# Designing a nanobody against a bacterial glutaredoxin domain

The target is a bacterial glutaredoxin domain-containing protein.

Target sequence: MKEVIVYSKNLCGYCVQAKNWLKSKNIEFKEINIEEQLEAREFVISQGHRTMPQIYIEGQSIGGYQQLIQLNESAFN

Starting nanobody, numbered sequentially like the target: DVQLVESGGGLVQAGGSLGLSCAASGTDISRGVVGWYRQAPGKQREMVATSLRSGTTYYADSAKGRFTISRDNAKNTVYLQMNSLKPEDTAVYYCNYLLIGRSFGYARYWGQGTQVTVSS

Folding the sequences together gives this model.
């Protein structure tokens, strides 16, 4: 229901874990690899993020993998 | 040398409006990301508004619907229009310019800041 975006990079273990967690909960998401899309890299750096993944729900940053796995399913509806 | 000079800060009553300007020199802002940050006493500096090179804009939740970032690449100037101001908007506002290199490196430049004080 809510739009979920995962910003990722190559060779990123927590990025894989975040995607697997979302898949295991049947949550649809879009992945944007910041090494492949310059505008996404501009956005992530401009927001002050220093690590990947970065998860956005309806345009709001919820943090990285550790923050993602603490959410209940209602956060995505 | 890249320099950013903010202006337009001041004292304003709650509910009022204020326009900030940031004049850049030593760079062409069309080549980078521009933004506005603010820092209230005792708090960390936070993003308020960002304008990507494409013109795509992003806002902090606290600013959405009230603040508008814009830029005039020909004048090498970044703006922040602030409406419906609240005492919670009281902070030093900083202009920011981010130049991203081809190899994932970047350079970030800050202005010296302009004080915005919103009285109740």

All structures and binding effects described here are computed, not observed in experiments.

## Y to W at position 58, Y to L at position 106

How do these mutations alter the interaction with the target? They leave it about the same in the prediction, so the starting nanobody remains the running best. Neither design settles into a reliable pose, leaving no contacts by which to judge the larger ring in CDR2 or the aliphatic side chain in CDR3.

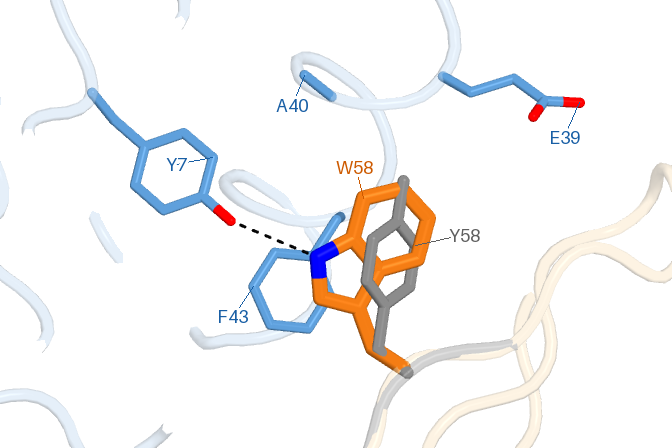
Y to W at position 58 by target Y7, E39, A40 and F43, with the old binder laid onto the new pose (old side chain gray, new orange, target blue). The close-ups each come from a single predicted structure, whose polar contacts are dashed; the description keeps to bonds found in a majority of the models.

## V to I at position 33, S to G at position 103

True or false: does this pair weaken binding? False, predicted binding strengthens, and this design becomes the running best. A defined pose emerges, with I33 in CDR1 against the target's helical E42 and S46, and the backbone of G103 in CDR3 hydrogen-bonded to target R41. Isoleucine's extra reach and glycine's flexibility could both contribute.

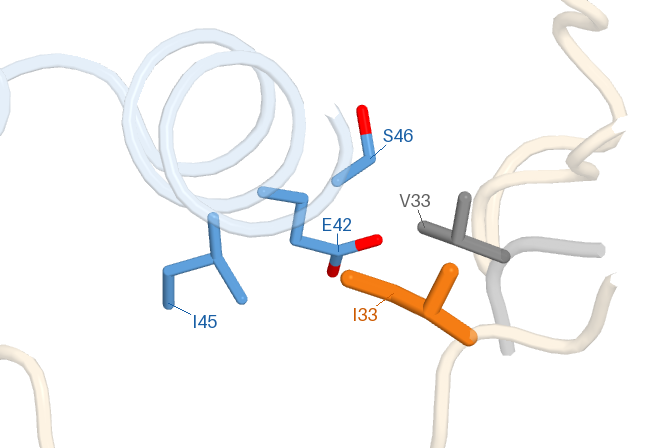
V to I at position 33, with target E42, I45 and S46.

## R to M at position 53, G to N at position 101, Y to V at position 106

Should this design bind worse than the running best? Yes, it is predicted to bind far worse, and it has no clear pose. R53 in CDR2 had formed a salt bridge with target E42, which methionine cannot do. In CDR3, G101 had hydrogen-bonded through its backbone to target R41, and Y106 had rested on target I45. Any of these mutations could be responsible.

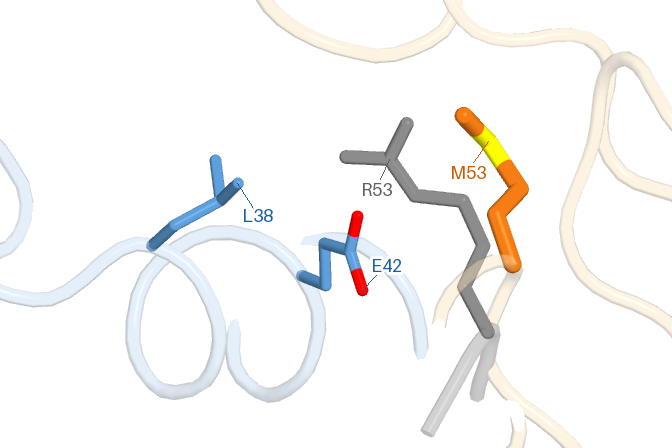
R to M at position 53, with target L38 and E42.

## L to F at position 52, F to M at position 104, Y to N at position 106

What do these mutations do to the interaction? The modelled interaction is greatly diminished, and the pose becomes uncertain. L52 in CDR2 had lain against target E39, E42 and F43. Binder F104 had covered the target's hydrophobic I34, V44, I45 and M52, with Y106 also on I45. Removing both CDR3 rings may leave that patch poorly covered.

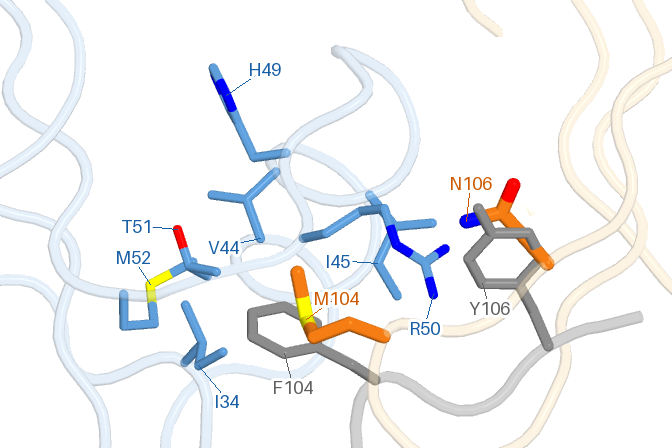
F to M at position 104 and Y to N at position 106, with target I34, V44, I45 and H49 to M52.

## G to D at position 101, F to D at position 104

Is it true that this pair makes a weaker binder? True, predicted binding is weaker, with no dependable pose. Aspartate at 104 would put a charge on the hydrophobic patch, probably at a cost. At 101 it might restrict the backbone that had bonded to target R41.

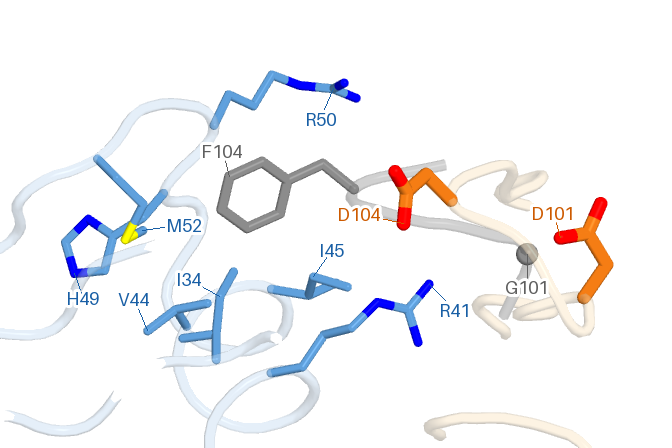
G to D at position 101 and F to D at position 104, laid onto the earlier pose, with target residues including R41, I45 and M52.

## T to V at position 50, F to L at position 104

Would this design trail the running best? No, it is expected to bind better and takes its place. In CDR2, threonine had only grazed target S46 and Q47, whereas the nonpolar V50 sits against S46. Binder L104 keeps target I34, I45 and M52, gives up V44, and adds the loop residues R50 and T51. Binder I100 now meets target I45, and Y106 hydrogen-bonds to the backbone of target G48. Leucine may fit this loop better, though valine could share the credit.

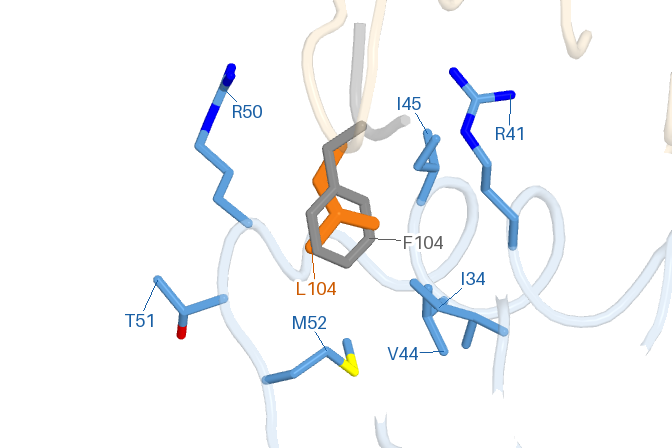
F to L at position 104, with target I34, R41, V44, I45 and R50 to M52.

## I to V at position 100, R to E at position 102

How does the interaction respond to these CDR3 mutations? It is enhanced in the model, and both carry forward into the running best. The contacts do not explain this: V100 largely withdraws from target I45, binder L52 leaves target E39, and E102 only brushes target R41, as arginine did. Replacing a positive charge with a negative one near R41 may help.

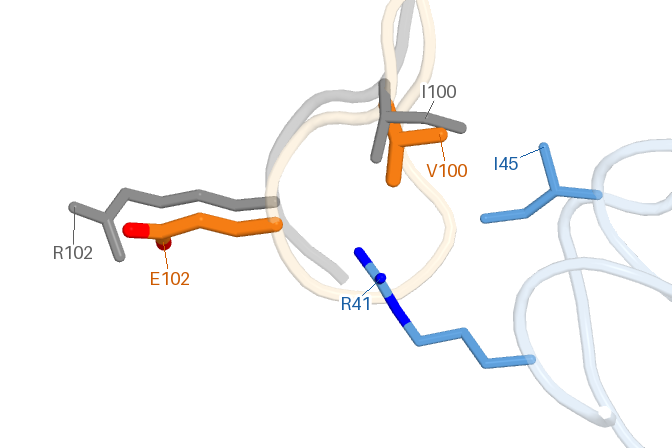
I to V at position 100 and R to E at position 102, with target R41 and I45.

## T to Q at position 56, Y to S at position 58

True or false: do these CDR2 mutations weaken binding? True, predicted binding is much weaker. Q56 touches target E39 but lacks threonine's hydrogen bond, and S58 scarcely reaches target F43, where tyrosine had packed. Binder Y106 also loses target G48. New contacts from binder L52 and S54 apparently cannot compensate.

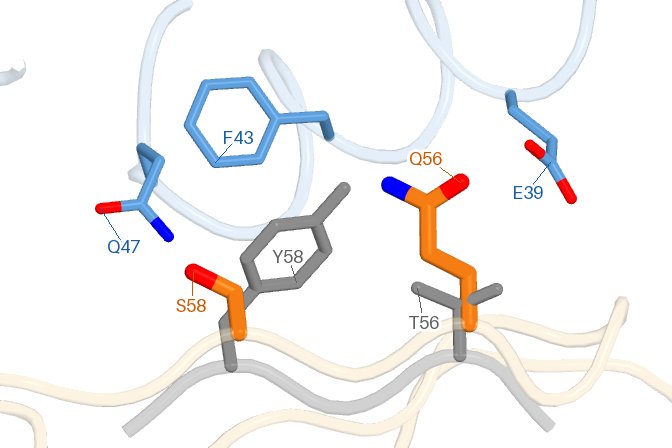
T to Q at position 56 and Y to S at position 58, with target E39, F43 and Q47.

## L to D at position 98, E to Y at position 102

Should we expect worse binding than the running best here? Yes, far worse in the prediction. Leucine in CDR3 had packed against target I45, which the short, charged D98 hardly meets. Y102 stays at the fringe of target R41, now without a complementary charge. Binder I33 also loses target S46, and Y106 its packing on target G48.

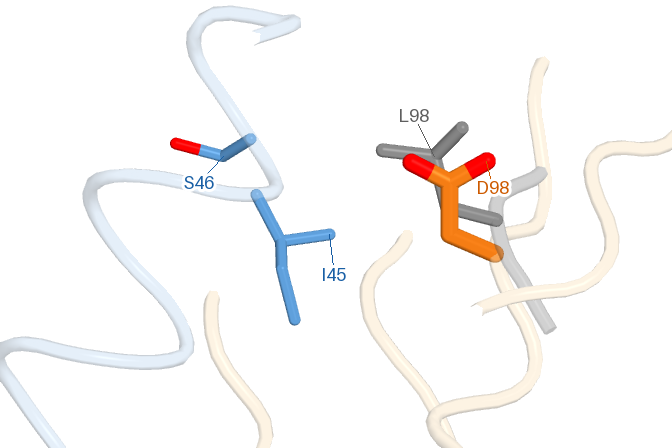
L to D at position 98, with target I45 and S46.

## T to P at position 56, G to D at position 103

What becomes of the interaction with this pair? The computed interaction is diminished. Binder D103 keeps the backbone bond to target R41 but gains no salt bridge. Proline has no hydroxyl, and both position 56 and binder S54 lose their hydrogen bonds to target E39. Binder Y58 picks one up, seemingly too little to compensate.

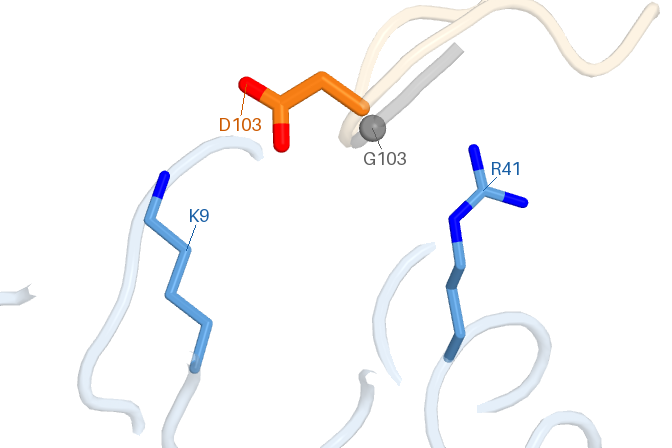
G to D at position 103, with target K9 and R41.

## I to F at position 33, Y to S at position 106

Is it true that these mutations weaken binding? True, modelled binding falls sharply, and no firm pose remains. Binder I33 had fitted against target E42, I45 and S46, where a ring may be too bulky. Serine is probably too short to replace Y106, which spanned target I45, G48 and R50.

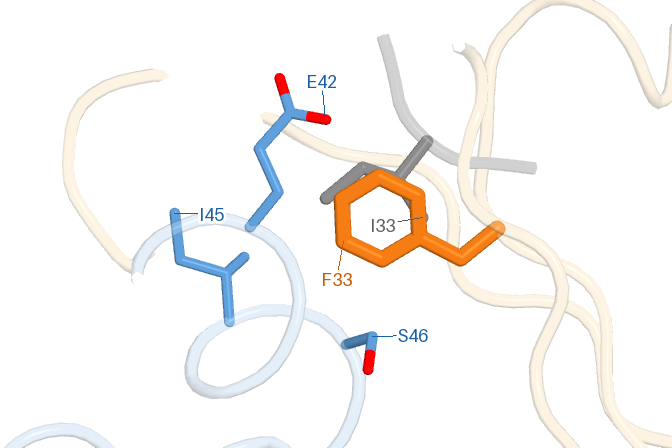
I to F at position 33, with target E42, I45 and S46.

## I to Q at position 33, R to K at position 53, L to V at position 104

Does this design fall behind the running best? Yes, it is predicted to bind far worse and has no settled pose. Glutamine brings a polar group to the target helix, lysine keeps the charge but may not reproduce arginine's pairing with target E42, and valine has less reach into the hydrophobic patch. Their effects cannot be separated.

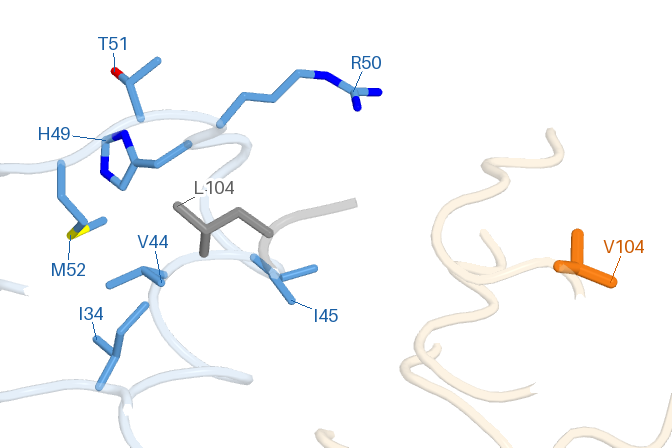
L to V at position 104, laid onto the earlier pose, with target I34, V44, I45 and H49 to M52.

## V to I at position 100, Y to D at position 106

How do these CDR3 mutations affect the interaction? It is greatly diminished in the prediction, and the pose shifts. Binder D106 forms a salt bridge with target R41 but abandons target I45, G48 and R50, while I100 remains peripheral. Binder I33 loses target I45, and G101 its bond to R41. A new salt bridge seems a poor trade for all this.

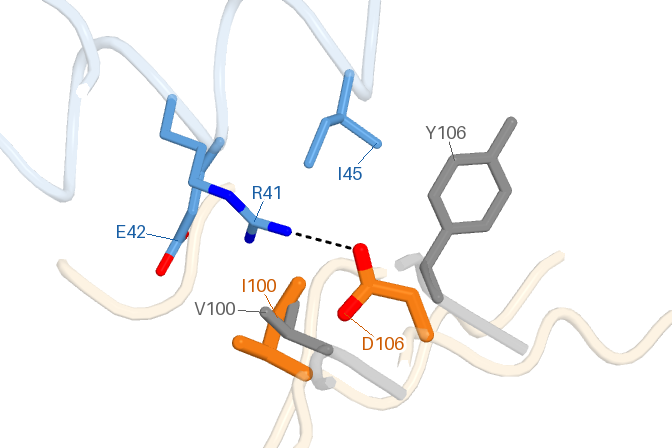
V to I at position 100 and Y to D at position 106, with target R41, E42 and I45 and the old binder laid onto the new pose.

## G to E at position 101, G to Q at position 103, Y to E at position 106

True or false: does this trio make a weaker binder? True, predicted binding is far weaker, with no reliable pose. Both binder glycines had offered their backbones to target R41, and long side chains may disturb that turn. Glutamate also removes the ring that covered target I45.

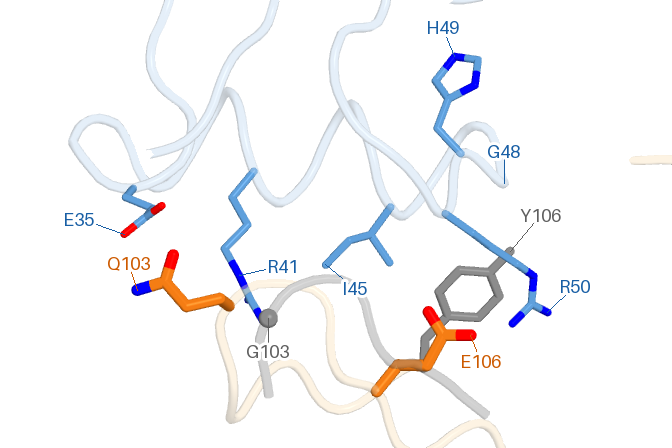
G to Q at position 103 and Y to E at position 106, with target E35, R41, I45 and G48 to R50.

## L to K at position 52, G to D at position 103

Should this design bind worse than the running best? Yes, far worse according to the model, and its pose is unresolved. Binder D103 kept its bond to target R41 when paired with P56, so suspicion falls on K52. Leucine had packed against target E42, and a charged replacement may fit poorly despite the acid nearby.

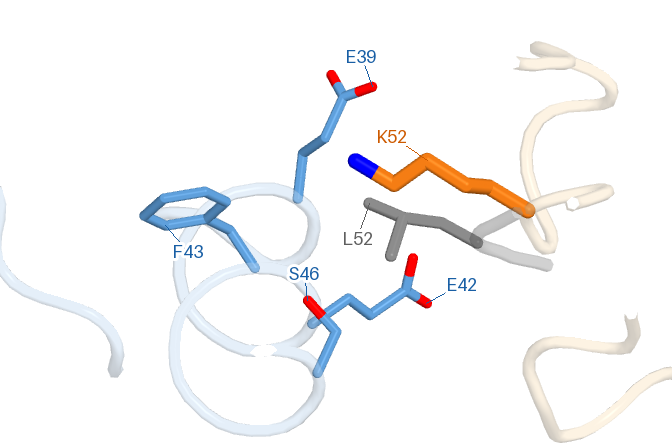
L to K at position 52, with target E39, E42, F43 and S46.

## V to W at position 100, G to E at position 103

What does this pair do to the interaction? The predicted interaction is much diminished, and no clear pose is found. Binder V100 had only skimmed target R41 and I45, but tryptophan may overcrowd that space. Glutamate may also disturb the backbone bond from binder position 103 to R41.

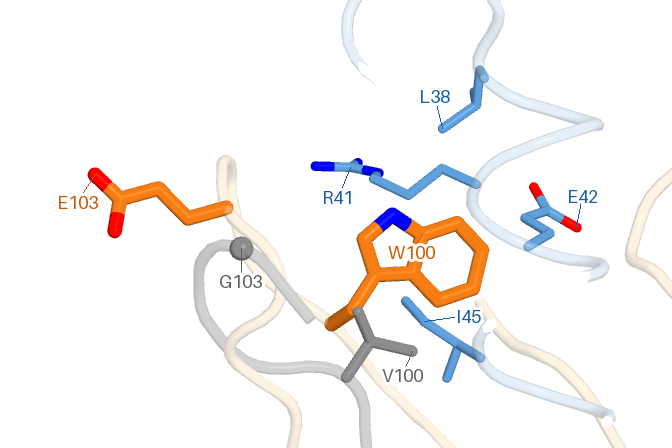
V to W at position 100 and G to E at position 103, with target L38, R41, E42 and I45.

## D to A at position 28, T to A at position 57, G to D at position 105

Is it true that these mutations weaken binding? False, computed binding strengthens, making this the running best. Positions 28 in CDR1 and 57 in CDR2 have no steady target contact before or after. In CDR3, glycine had grazed target I45, while D105 grazes the oppositely charged target R50. Binder L52 regains target E39, and framework D61 hydrogen-bonds to target Q60. The benefit may be indirect, and no single mutation can claim it.

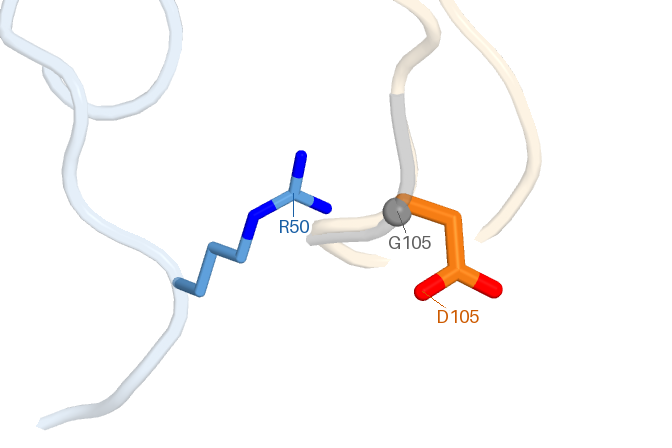
G to D at position 105, with target R50.

## E to R at position 102, G to S at position 103, L to F at position 104

Would restoring these starting residues leave the design behind the running best? Yes, it is expected to bind worse. Binder R102 returns a positive charge near target R41, though S103 keeps the backbone bond there. F104 trades target T51 for V44, and binder Y106 loses its hydrogen bonds to target G48 and R50. The larger ring may unseat Y106, since the G48 bond first appeared with L104.

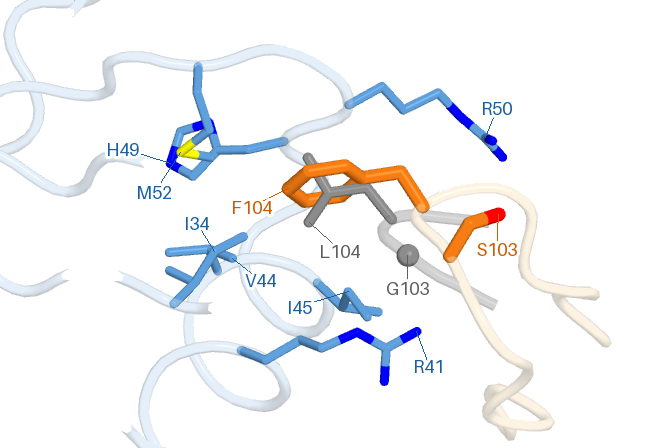
G to S at position 103 and L to F at position 104, with target I34, R41, V44, I45, H49, R50 and M52.

## L to Y at position 52, Y to F at position 106

How do these mutations alter the interaction? They leave it essentially unaltered in the prediction, and the running best stays. Binder Y52 adds target F43 to E39 and E42. Lacking the hydroxyl, binder F106 loses the bond to target G48 but keeps its packing and its backbone bond to target R50. Binder Y37 gains a bond to the backbone of target S46, while D61 loses target Q60. The gains and losses may offset each other.

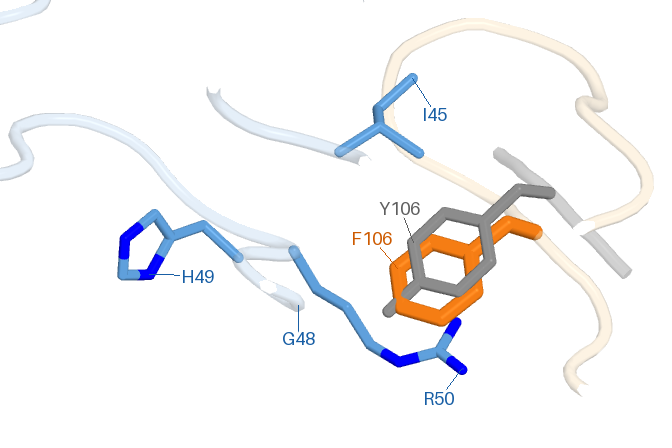
Y to F at position 106, with target I45 and G48 to R50.

## What the predictions favor

The best design overall carries A28, I33, V50, A57, V100, E102, G103, L104 and D105. It is predicted to bind far better than the starting nanobody, with moderate confidence in its interface.

Final sequence: DVQLVESGGGLVQAGGSLGLSCAASGTAISRGIVGWYRQAPGKQREMVAVSLRSGTAYYADSAKGRFTISRDNAKNTVYLQMNSLKPEDTAVYYCNYLLVGEGLDYARYWGQGTQVTVSS

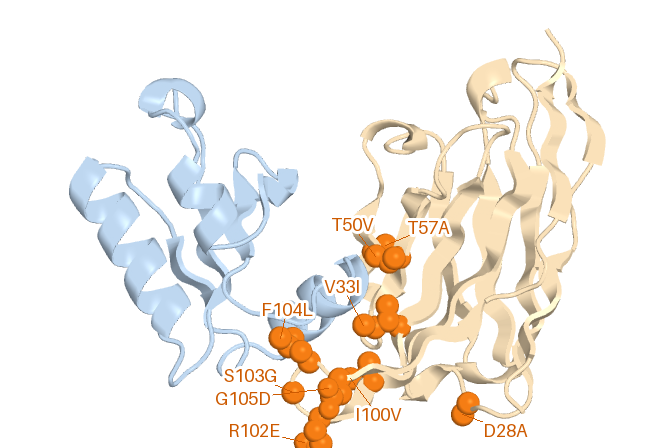
The final complex, with the target pale blue, the binder pale orange and side chains that differ from the start as orange spheres.

Because mutations always came in groups, each preference is an inference. The predictions favor aliphatic side chains against the target helix: binder I33 and L98 at target I45, and V50 at target S46. They favor leucine at binder position 104, between target I34, I45 and M52, and an aromatic ring at 106 along the target's G48 to R50 loop.

Around this core, the model favors binder R53 paired with target E42, the hydroxyls of S54 and T56 at target E39, Y58 on target F43, and leucine or tyrosine at 52. Glycines at binder positions 101 and 103 present their backbones to target R41, while acids at 102 and 105 may suit the nearby target arginines.

The predictions argue against charges at binder positions 52, 98, 104 and 106, bulky rings at 33 and 100, and replacing either glycine. Even beside the target's arginines, an acid appears worthwhile only where it leaves the packing and backbone hydrogen bonds intact.